User: What is the target, and where does the antibody sit on it?

Reply: It is the flagellar biosynthesis protein FlgN from Tissierellia. The site is a helical surface mixing hydrophobic and charged side chains. All structures and binding outcomes here are predictions, with no measurements behind them.

User: The target sequence is: MTYDNVKKMIELSLKKKDILIQILKLTTTQASTIENDNIDNLSKILIQKEKLMEEIDILDRDFLSLYNDIKSEEGIDNLEKINIEKYANIKSLKGIVTEINAILNDISMIDRNNTIKMKSNVDKVKSDLKQVKEVKRAYKGYNYEAVESILIDEKQ

The starting Fv is: VH: QVQLQESGPGLVKPSETLSLTCTVSGFSISNYILSWIRQPPGKGLEWIGYILRRHTSSFHSPLKSRVTISVDTSKNQFSLKLSSVTAADTAVYYCAKEFIDDSDPGKLTYSFDYWGQGTLVTVSS VL: DIQMTQSPSSLSASVGDRVTITCRASENIDDELAWYQQKQGKAPKLLLYAADNLADGVPSRFSGSGSGTDYTLTISSLQPEDFATYFCQHYFDLPWTFGQGTKLEIK

Predicted starting complex, target first:
């Protein structure tokens, strides 16, 4: 049960990583689209990013469900207490979560810069601020700092 | 003008590591998904993997476990390393740039509009 | 992995002919499909993306159609420069895969 649940968490995390790379690509394209002042193309990018964030919301719910099942089955209050010799695939999960956090940081930084560039365009600034909020909502769905601390040693 | 060019040794011994570099010009390497694709002589095309900035494609396959793709932004280059090669890894290796439709950039397409000329790598003792 | 199967494997045709090449995916790929032309000793050239969208600089005699698992490349009036090998490629899920190719030869 726990070994299979960790395997499922790895699969969900690989899917989330792939979707976040798609969002990173769109976010990078968004920056150049702002320079060209192409409102229609910017709208198309934001619609697609919203769809991808909805897919992430589903993955986040499934991940948290498996995380809670492992805590219950193993009788632990956090995953760092898990027997790594018994569940060696935890190292793979930690690696993928670290990659996900790196991608999220890149997206957040580019989105912040995109918002700054759009300050003089009231309609697009409001749209970009909503989009930044939605990225933070998906990031919060993983409870990134708590999951990262549990699964990754931040003091390394 | 957009240009990609592969470079590296044309002959690699079995069990060693194949190492190739793609030098790009005409665009910033950080702005696009970049791929390695190979074609064994007289056969079809095989996509190996991509990189976007420092982030690489994730999927399960026996080939993927031997592949490392990396980027050097200061040289505008990205690289392929393929470990533990055999004769089955003999192929023409291409680097390629993702296509973006400027009229609909929200529609993600993972097709390739610019390719290098290709470089033949032969695995032989 | 999604398998892409092209038909036919090779084809002989004359200049001016209408040519059709098919590509079948082992599962639905939602029009996330590209077509390439490859001439002997050269890299592939993108012809179409998203099943039916013509890439820049590609002649209008090339067209694409299909949906779901079944896709078609059509050349409406074959020209001498069109003799090449043609590949389809999906980008629906990782890993991305190509069809085995269709060689188009002069009759």
């Amino acid at each position: 049960m726990t070994y299979d649940n960790v395997k499922k968490m790895i699969e969900l995390s690989l899917k989330k990583k792939d979707i976040l790379i798609q969002i990173l690509k769109l976010t990078t394209t968004q920056a150049s689209t702002i320079e060209n002042d192409n409102i229609d193309n910017l709208s198309k990018i934001l619609i697609q990013k919203e769809k991808l964030m909805e897919e992430i919301d589903i993955l986040d719910r499934d991940f948290l469900s498996l995380y809670n099942d492992i805590k219950s089955e193993e009788g632990i209050d956090n995953l760092e207490k898990i027997n790594i010799e018994k569940y060696a695939n935890i190292k793979s999960l930690k690696g993928i979560v670290t990659e996900i956090n790196a991608i999220l940081n890149d997206i957040s930084m580019i989105d912040r810069n995109n918002t700054i560039k759009m300050k003089s365009n009231v309609d697009k600034v409001k749209s970009d601020l909503k989009q930044v909020k939605e990225v933070k909502r998906a990031y919060k769905g993983y409870n990134y700092e708590a999951v990262e601390s549990i699964l990754i040693d931040e003091k390394q | 003008q957009v240009q990609l060019q592969e470079s590296g040794p044309g002959l690699v011994k079995p069990s060693e590591t194949l190492s190739l570099t793609c030098t790009v010009s005409g665009f910033s390497i950080s702005n696009y998904i970049l791929s390695w694709i190979r074609q064994p002589p007289g056969k079809g095309l095989e996509w190996i993997g991509y990189i976007l900035r420092r982030h690489t494609s994730s999927f399960h396959s026996p080939l993927k476990s031997r592949v490392t793709i990396s980027v050097d932004t200061s040289k505008n280059q990205f690289s392929l390393k393929l470990s533990s090669v055999t004769a089955a890894d003999t192929a023409v290796y291409y680097c390629a740039k993702e296509f973006i439709d400027d009229s609909d950039p929200g529609k993600l397409t993972y097709s390739f509009d610019y390719w290098g000329q290709g470089t033949l790598v032969t695995v032989s003792s | 992995d999604i398998q892409m199967t092209q038909s036919p494997s090779s084809l002989s045709a004359s200049v001016g002919d209408r040519v059709t090449i098919t590509c079948r995916a082992s599962e639905n790929i939602d029009d996330e499909l590209a077509w390439y032309q490859q001439k002997q000793g050269k890299a592939p050239k993108l012809l179409l993306y998203a099943a039916d969208n013509l890439a820049d600089g590609v002649p209008s005699r090339f067209s694409g159609s299909g949906s779901g698992t079944d896709y078609t490349l059509t050349i409406s009036s074959l020209q001498p420069e069109d003799f090449a090998t043609y590949f389809c490629q999906h980008y629906f899920d990782l890993p991305w895969t190509f069809g085995q190719g269709t060689k188009l030869e002069i009759k």

Reply: Binder residues take H: or L: for the heavy or light chain, numbered sequentially; target residues have no prefix. The parent sequence is the best design so far.

User: For binding, is H:E98D an upgrade or a downgrade?

Reply: Neither; a predicted sideways move. In CDR-H3, H:Glu98 lies against Lys25 and forms a salt bridge with it. The shorter aspartate gives up the packing but keeps the bridge.

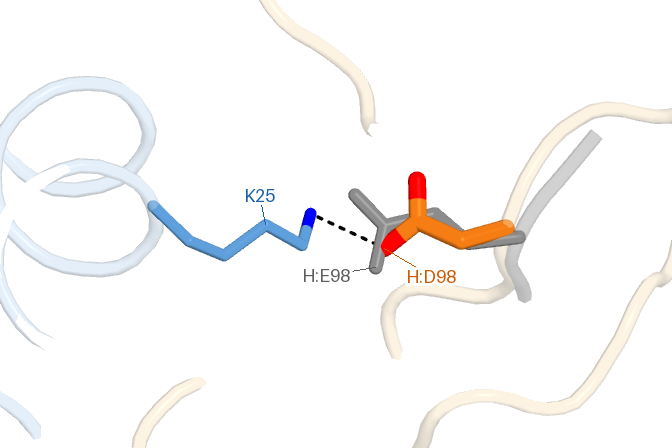
H:E98D beside Lys25, with the old side chain gray, the new one orange and target residues blue. Here and below, any dashes link polar atoms that lie close in one sampled model; some don't hold up in repeat predictions, and the text doesn't count them.

User: Following H:L108E, how does the binder compare with the parent sequence?

Reply: It is expected to bind comparably. This CDR-H3 leucine touches Gln22 and Leu26, whereas glutamate hydrogen-bonds to Gln48, and H:Thr109 gains a backbone hydrogen bond to Lys25. The polar gains may offset the lost hydrophobic contact.

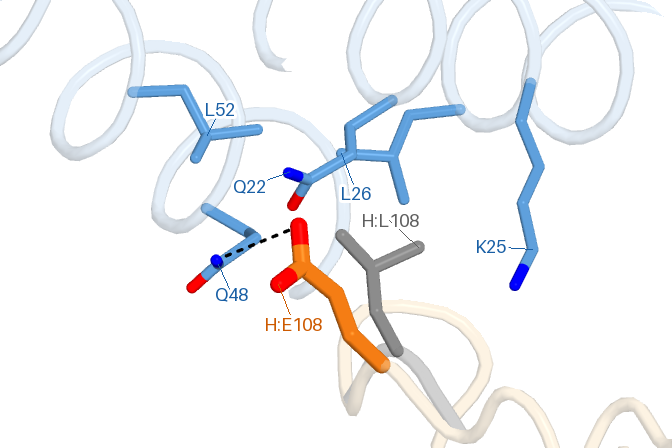
H:L108E with Gln22, Lys25, Leu26, Gln48 and Leu52.

User: I only have budget for mutants that improve binding. Does H:E98Y with H:D104S qualify?

Reply: It doesn't; predicted binding falls sharply, and no reliable pose emerges. The replacements remove two CDR-H3 acids, one paired with Lys25 and one resting against Lys44. Lost charge complementarity is plausible, but neither replacement can be blamed individually.

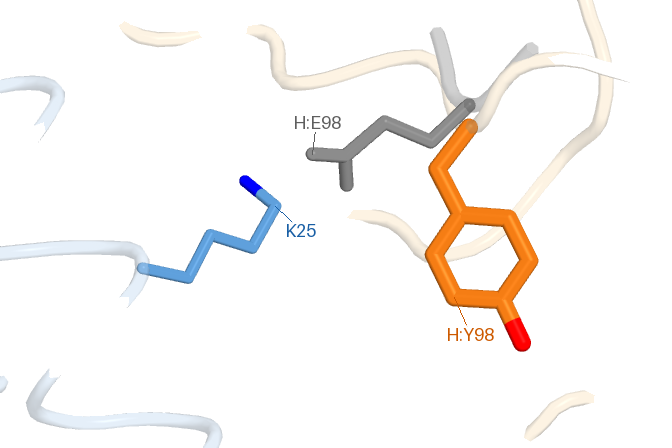
H:E98Y near Lys25, laid onto the parent's pose.

User: Is H:D102Y an upgrade or a downgrade?

Reply: A large predicted downgrade. H:Asp102, in CDR-H3, makes a backbone hydrogen bond with Asn41, and the mutant cannot be placed with confidence. That contact alone doesn't explain the loss; a bulky, uncharged ring may disturb the loop.

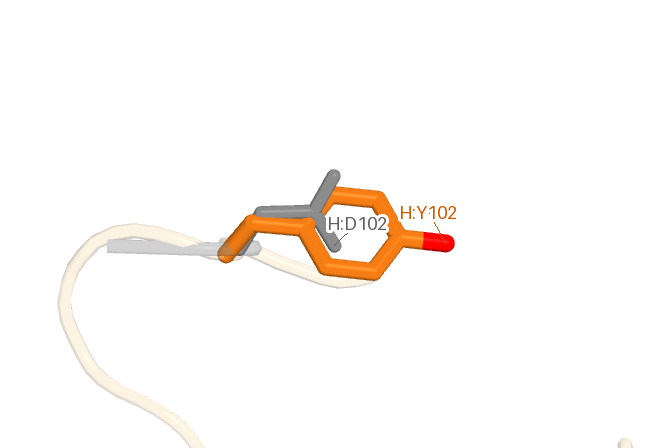
H:D102Y laid onto the parent's pose, with no target residue close enough to draw.

User: How does H:Y50L compare with the parent?

Reply: It is expected to bind far worse. H:Tyr50, in CDR-H2, rests against Ile21, and with leucine the binding position becomes uncertain. Hydrophobicity alone seems insufficient; the ring's shape or its hydroxyl may matter.

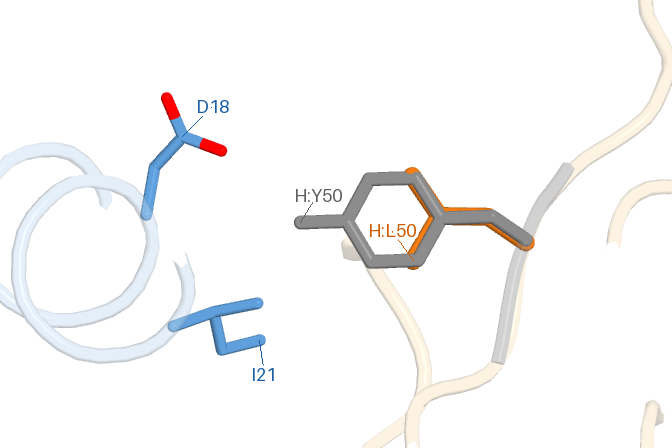
H:Y50L near Asp18 and Ile21, laid onto the parent's pose.

User: Does H:P105G earn a place in my budget?

Reply: No; predicted binding goes down. The CDR-H3 proline nestles against Asn41 and Ile45. Glycine only grazes Asn41, and the backbone hydrogen bond between H:Ser103 and Lys44 disappears. Proline probably supplies both contact surface and loop stiffness.

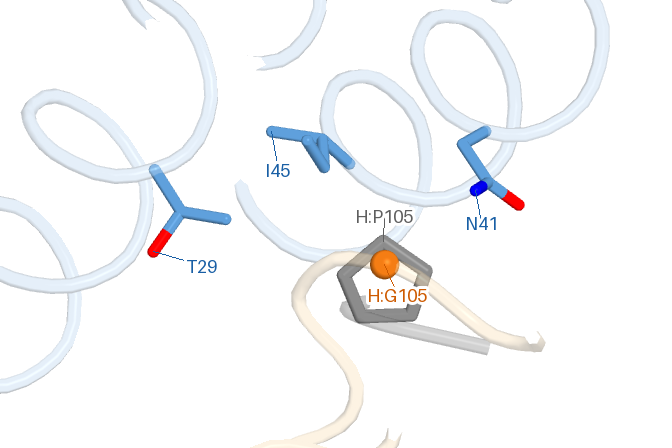
H:P105G with Thr29, Asn41 and Ile45.

User: Is H:H55E with H:P105G an upgrade or a downgrade?

Reply: A large predicted downgrade, with no dependable pose. H:His55, in CDR-H2, contacts Ile21, Ala102 and Ile103 and hydrogen-bonds to Asp106. Glutamate would put negative charge beside that acid and hydrophobic patch. The glycine alone costs less, suggesting that replacing the histidine adds harm.

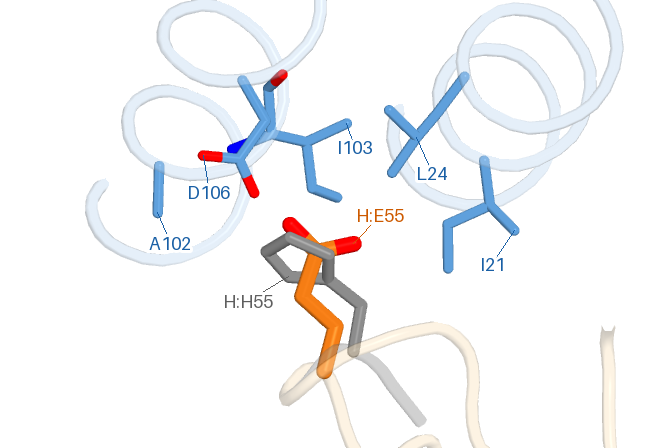
H:H55E near Ile21, Leu24, Ala102, Ile103 and Asp106, laid onto the parent's pose.

User: How does the binder compare after H:D102E?

Reply: Its modelled binding is comparable. The backbone hydrogen bond with Asn41 survives. Elsewhere, H:Arg53 reaches Ile110 and H:Phe59 reaches Leu14 and Ile96, while H:Ser58 stops leaning on Lys17. This position seems to accept either acid, unlike tyrosine.

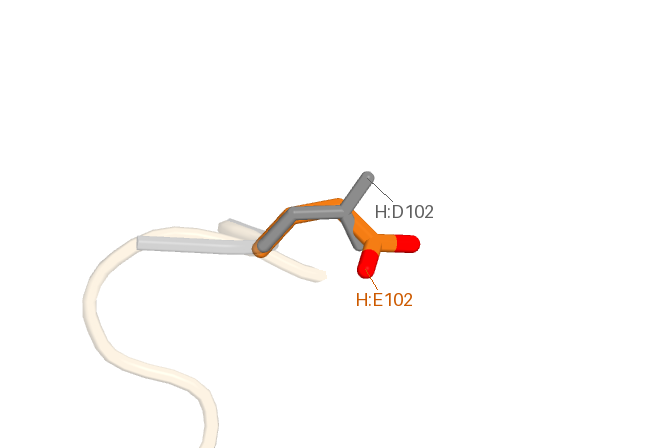
H:D102E, with no target residue close enough to draw.

User: Does H:L52F qualify for my budget?

Reply: It qualifies; predicted binding goes up, making this the parent sequence. The CDR-H2 leucine touches Ile21, Leu24 and Lys25. Phenylalanine keeps all three and adds Thr28, which H:Asn31 releases. H:Ser58 also moves its hydrogen bond from Lys17 to Asp18. The broader ring probably covers this largely hydrophobic patch more fully.

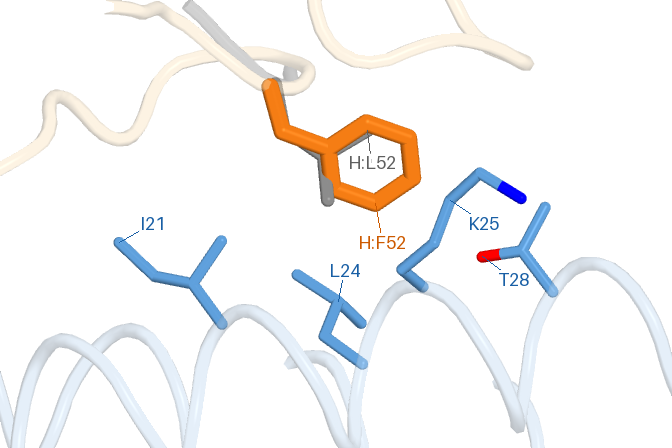
H:L52F with Ile21, Leu24, Lys25 and Thr28.

User: Is H:R53W an upgrade or a downgrade?

Reply: Neither, by prediction, so the parent stays. This CDR-H2 arginine touches Leu24; tryptophan lies against Asp106 instead, and H:Phe52 loses Thr28. The added aromatic bulk seems merely to trade contacts.

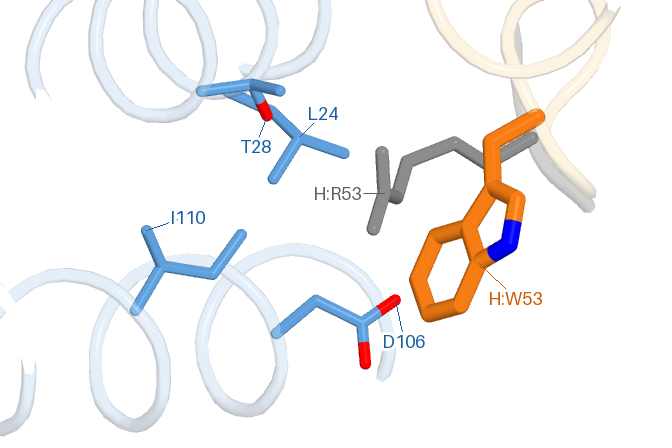
H:R53W with Leu24, Thr28, Asp106 and Ile110.

User: With H:Phe52 in place, how does H:E98D compare?

Reply: It is expected to bind better, and becomes the parent. Aspartate again keeps the Lys25 salt bridge without the packing, but now H:Ile100 gains Thr29. The shorter acid may let CDR-H3 settle differently beside the phenylalanine. A neutral replacement can help in another background.

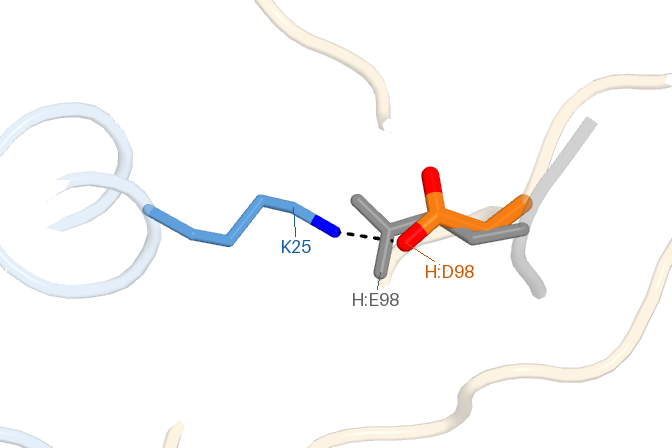
H:E98D beside Lys25.

User: Does H:S30G merit my budget?

Reply: It doesn't; predicted binding is flat. Serine and glycine alike only brush Thr28 from CDR-H1, so the hydroxyl appears to offer little. Meanwhile, H:Ile33 takes over a Lys25 contact from H:Ile100.

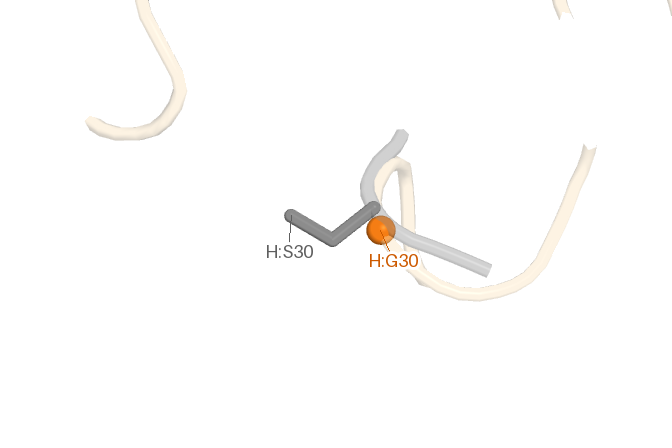
H:S30G, with no target residue close enough to draw.

User: Is H:S58H with H:P105S an upgrade or a downgrade?

Reply: A predicted downgrade. In CDR-H2, histidine exchanges the serine's hydrogen bonds with Asp18 for one with Glu99, and touches Leu14, Lys17 and Ile96. H:Ser105 has no lasting contact where proline met Asn41 and Ile45. New backbone bonds form to Lys25 and Gln48, but H:Phe52 loses Ile21 and Thr28, and H:Asp102 loses Asn41. Losing proline is a plausible cause, given the glycine result, though the two replacements are not separated.

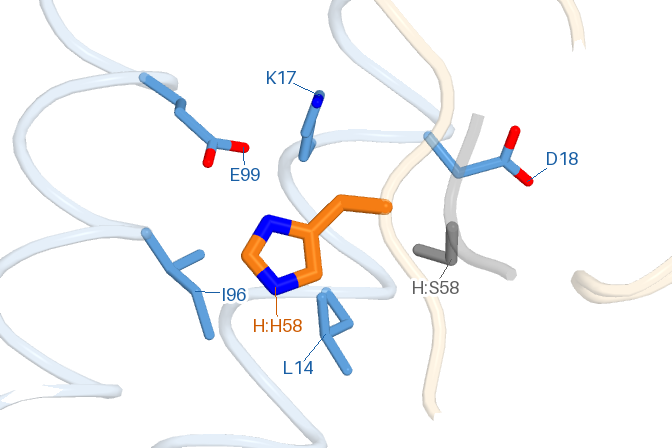
H:S58H with Leu14, Lys17, Asp18, Ile96 and Glu99.

User: Following H:T56E with H:Y110L, how does the binder compare?

Reply: It is expected to bind better, and both replacements are kept. In CDR-H2, glutamate preserves threonine's backbone hydrogen bond with Lys17; in CDR-H3, leucine preserves tyrosine's contact with Gln22. H:Ser58 regains Lys17 and H:Ile33 replaces H:Ile100 against Lys25, while H:Phe52 and H:Arg53 let go of Thr28. An acid near Lys17 may be favorable, but no salt bridge appears, and neither replacement can take sole credit.

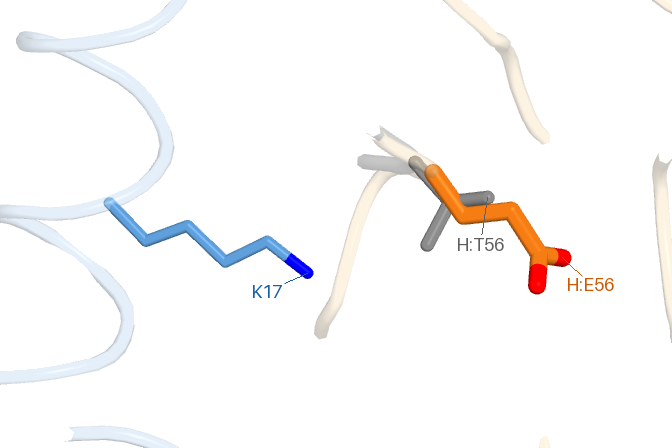
H:T56E beside Lys17.

User: Which design is best overall?

Reply: The one carrying H:L52F, H:T56E, H:E98D and H:Y110L. It has a confidently modelled interface and is predicted to bind far better than the start.

Its sequence is: VH: QVQLQESGPGLVKPSETLSLTCTVSGFSISNYILSWIRQPPGKGLEWIGYIFRRHESSFHSPLKSRVTISVDTSKNQFSLKLSSVTAADTAVYYCAKDFIDDSDPGKLTLSFDYWGQGTLVTVSS VL: DIQMTQSPSSLSASVGDRVTITCRASENIDDELAWYQQKQGKAPKLLLYAADNLADGVPSRFSGSGSGTDYTLTISSLQPEDFATYFCQHYFDLPWTFGQGTKLEIK

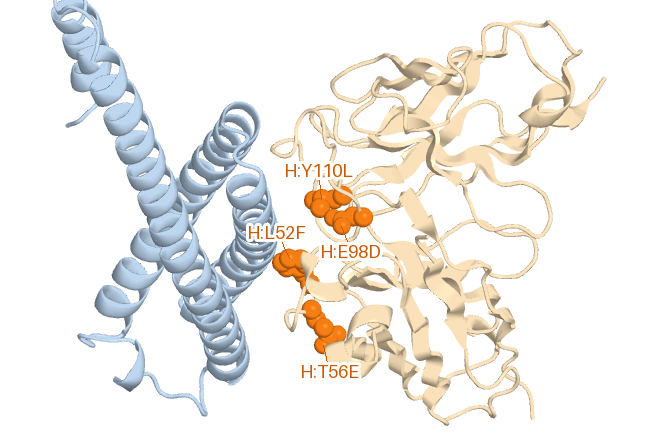
The final complex, with the target pale blue, the binder pale orange and side chains differing from the start as orange spheres.

User: What does this target want from a binder?

Reply: The predictions favor rings around Ile21: H:Tyr50, which also hydrogen-bonds to Asp18 in the final design; H:Phe52, extending over Leu24 and Lys25; and H:His55, which joins H:Arg54 in engaging Asp106. In CDR-H3, they favor an acid facing Lys25, preferably H:Asp98 alongside H:Phe52, either acid at H:102, and H:Pro105 against Asn41 and Ile45. H:Glu56 and H:Leu110 are supported as a pair. Positions H:30, H:53 and H:108 appear more forgiving, and the light chain contributes only H:CDR-adjacent support, with L:Leu94 touching Asp18.

They argue against leucine at H:50, tyrosine at H:102 and giving up H:Pro105. On the less direct evidence of paired replacements, also avoid an acid at H:55 or removing the acids at H:98 and H:104 together.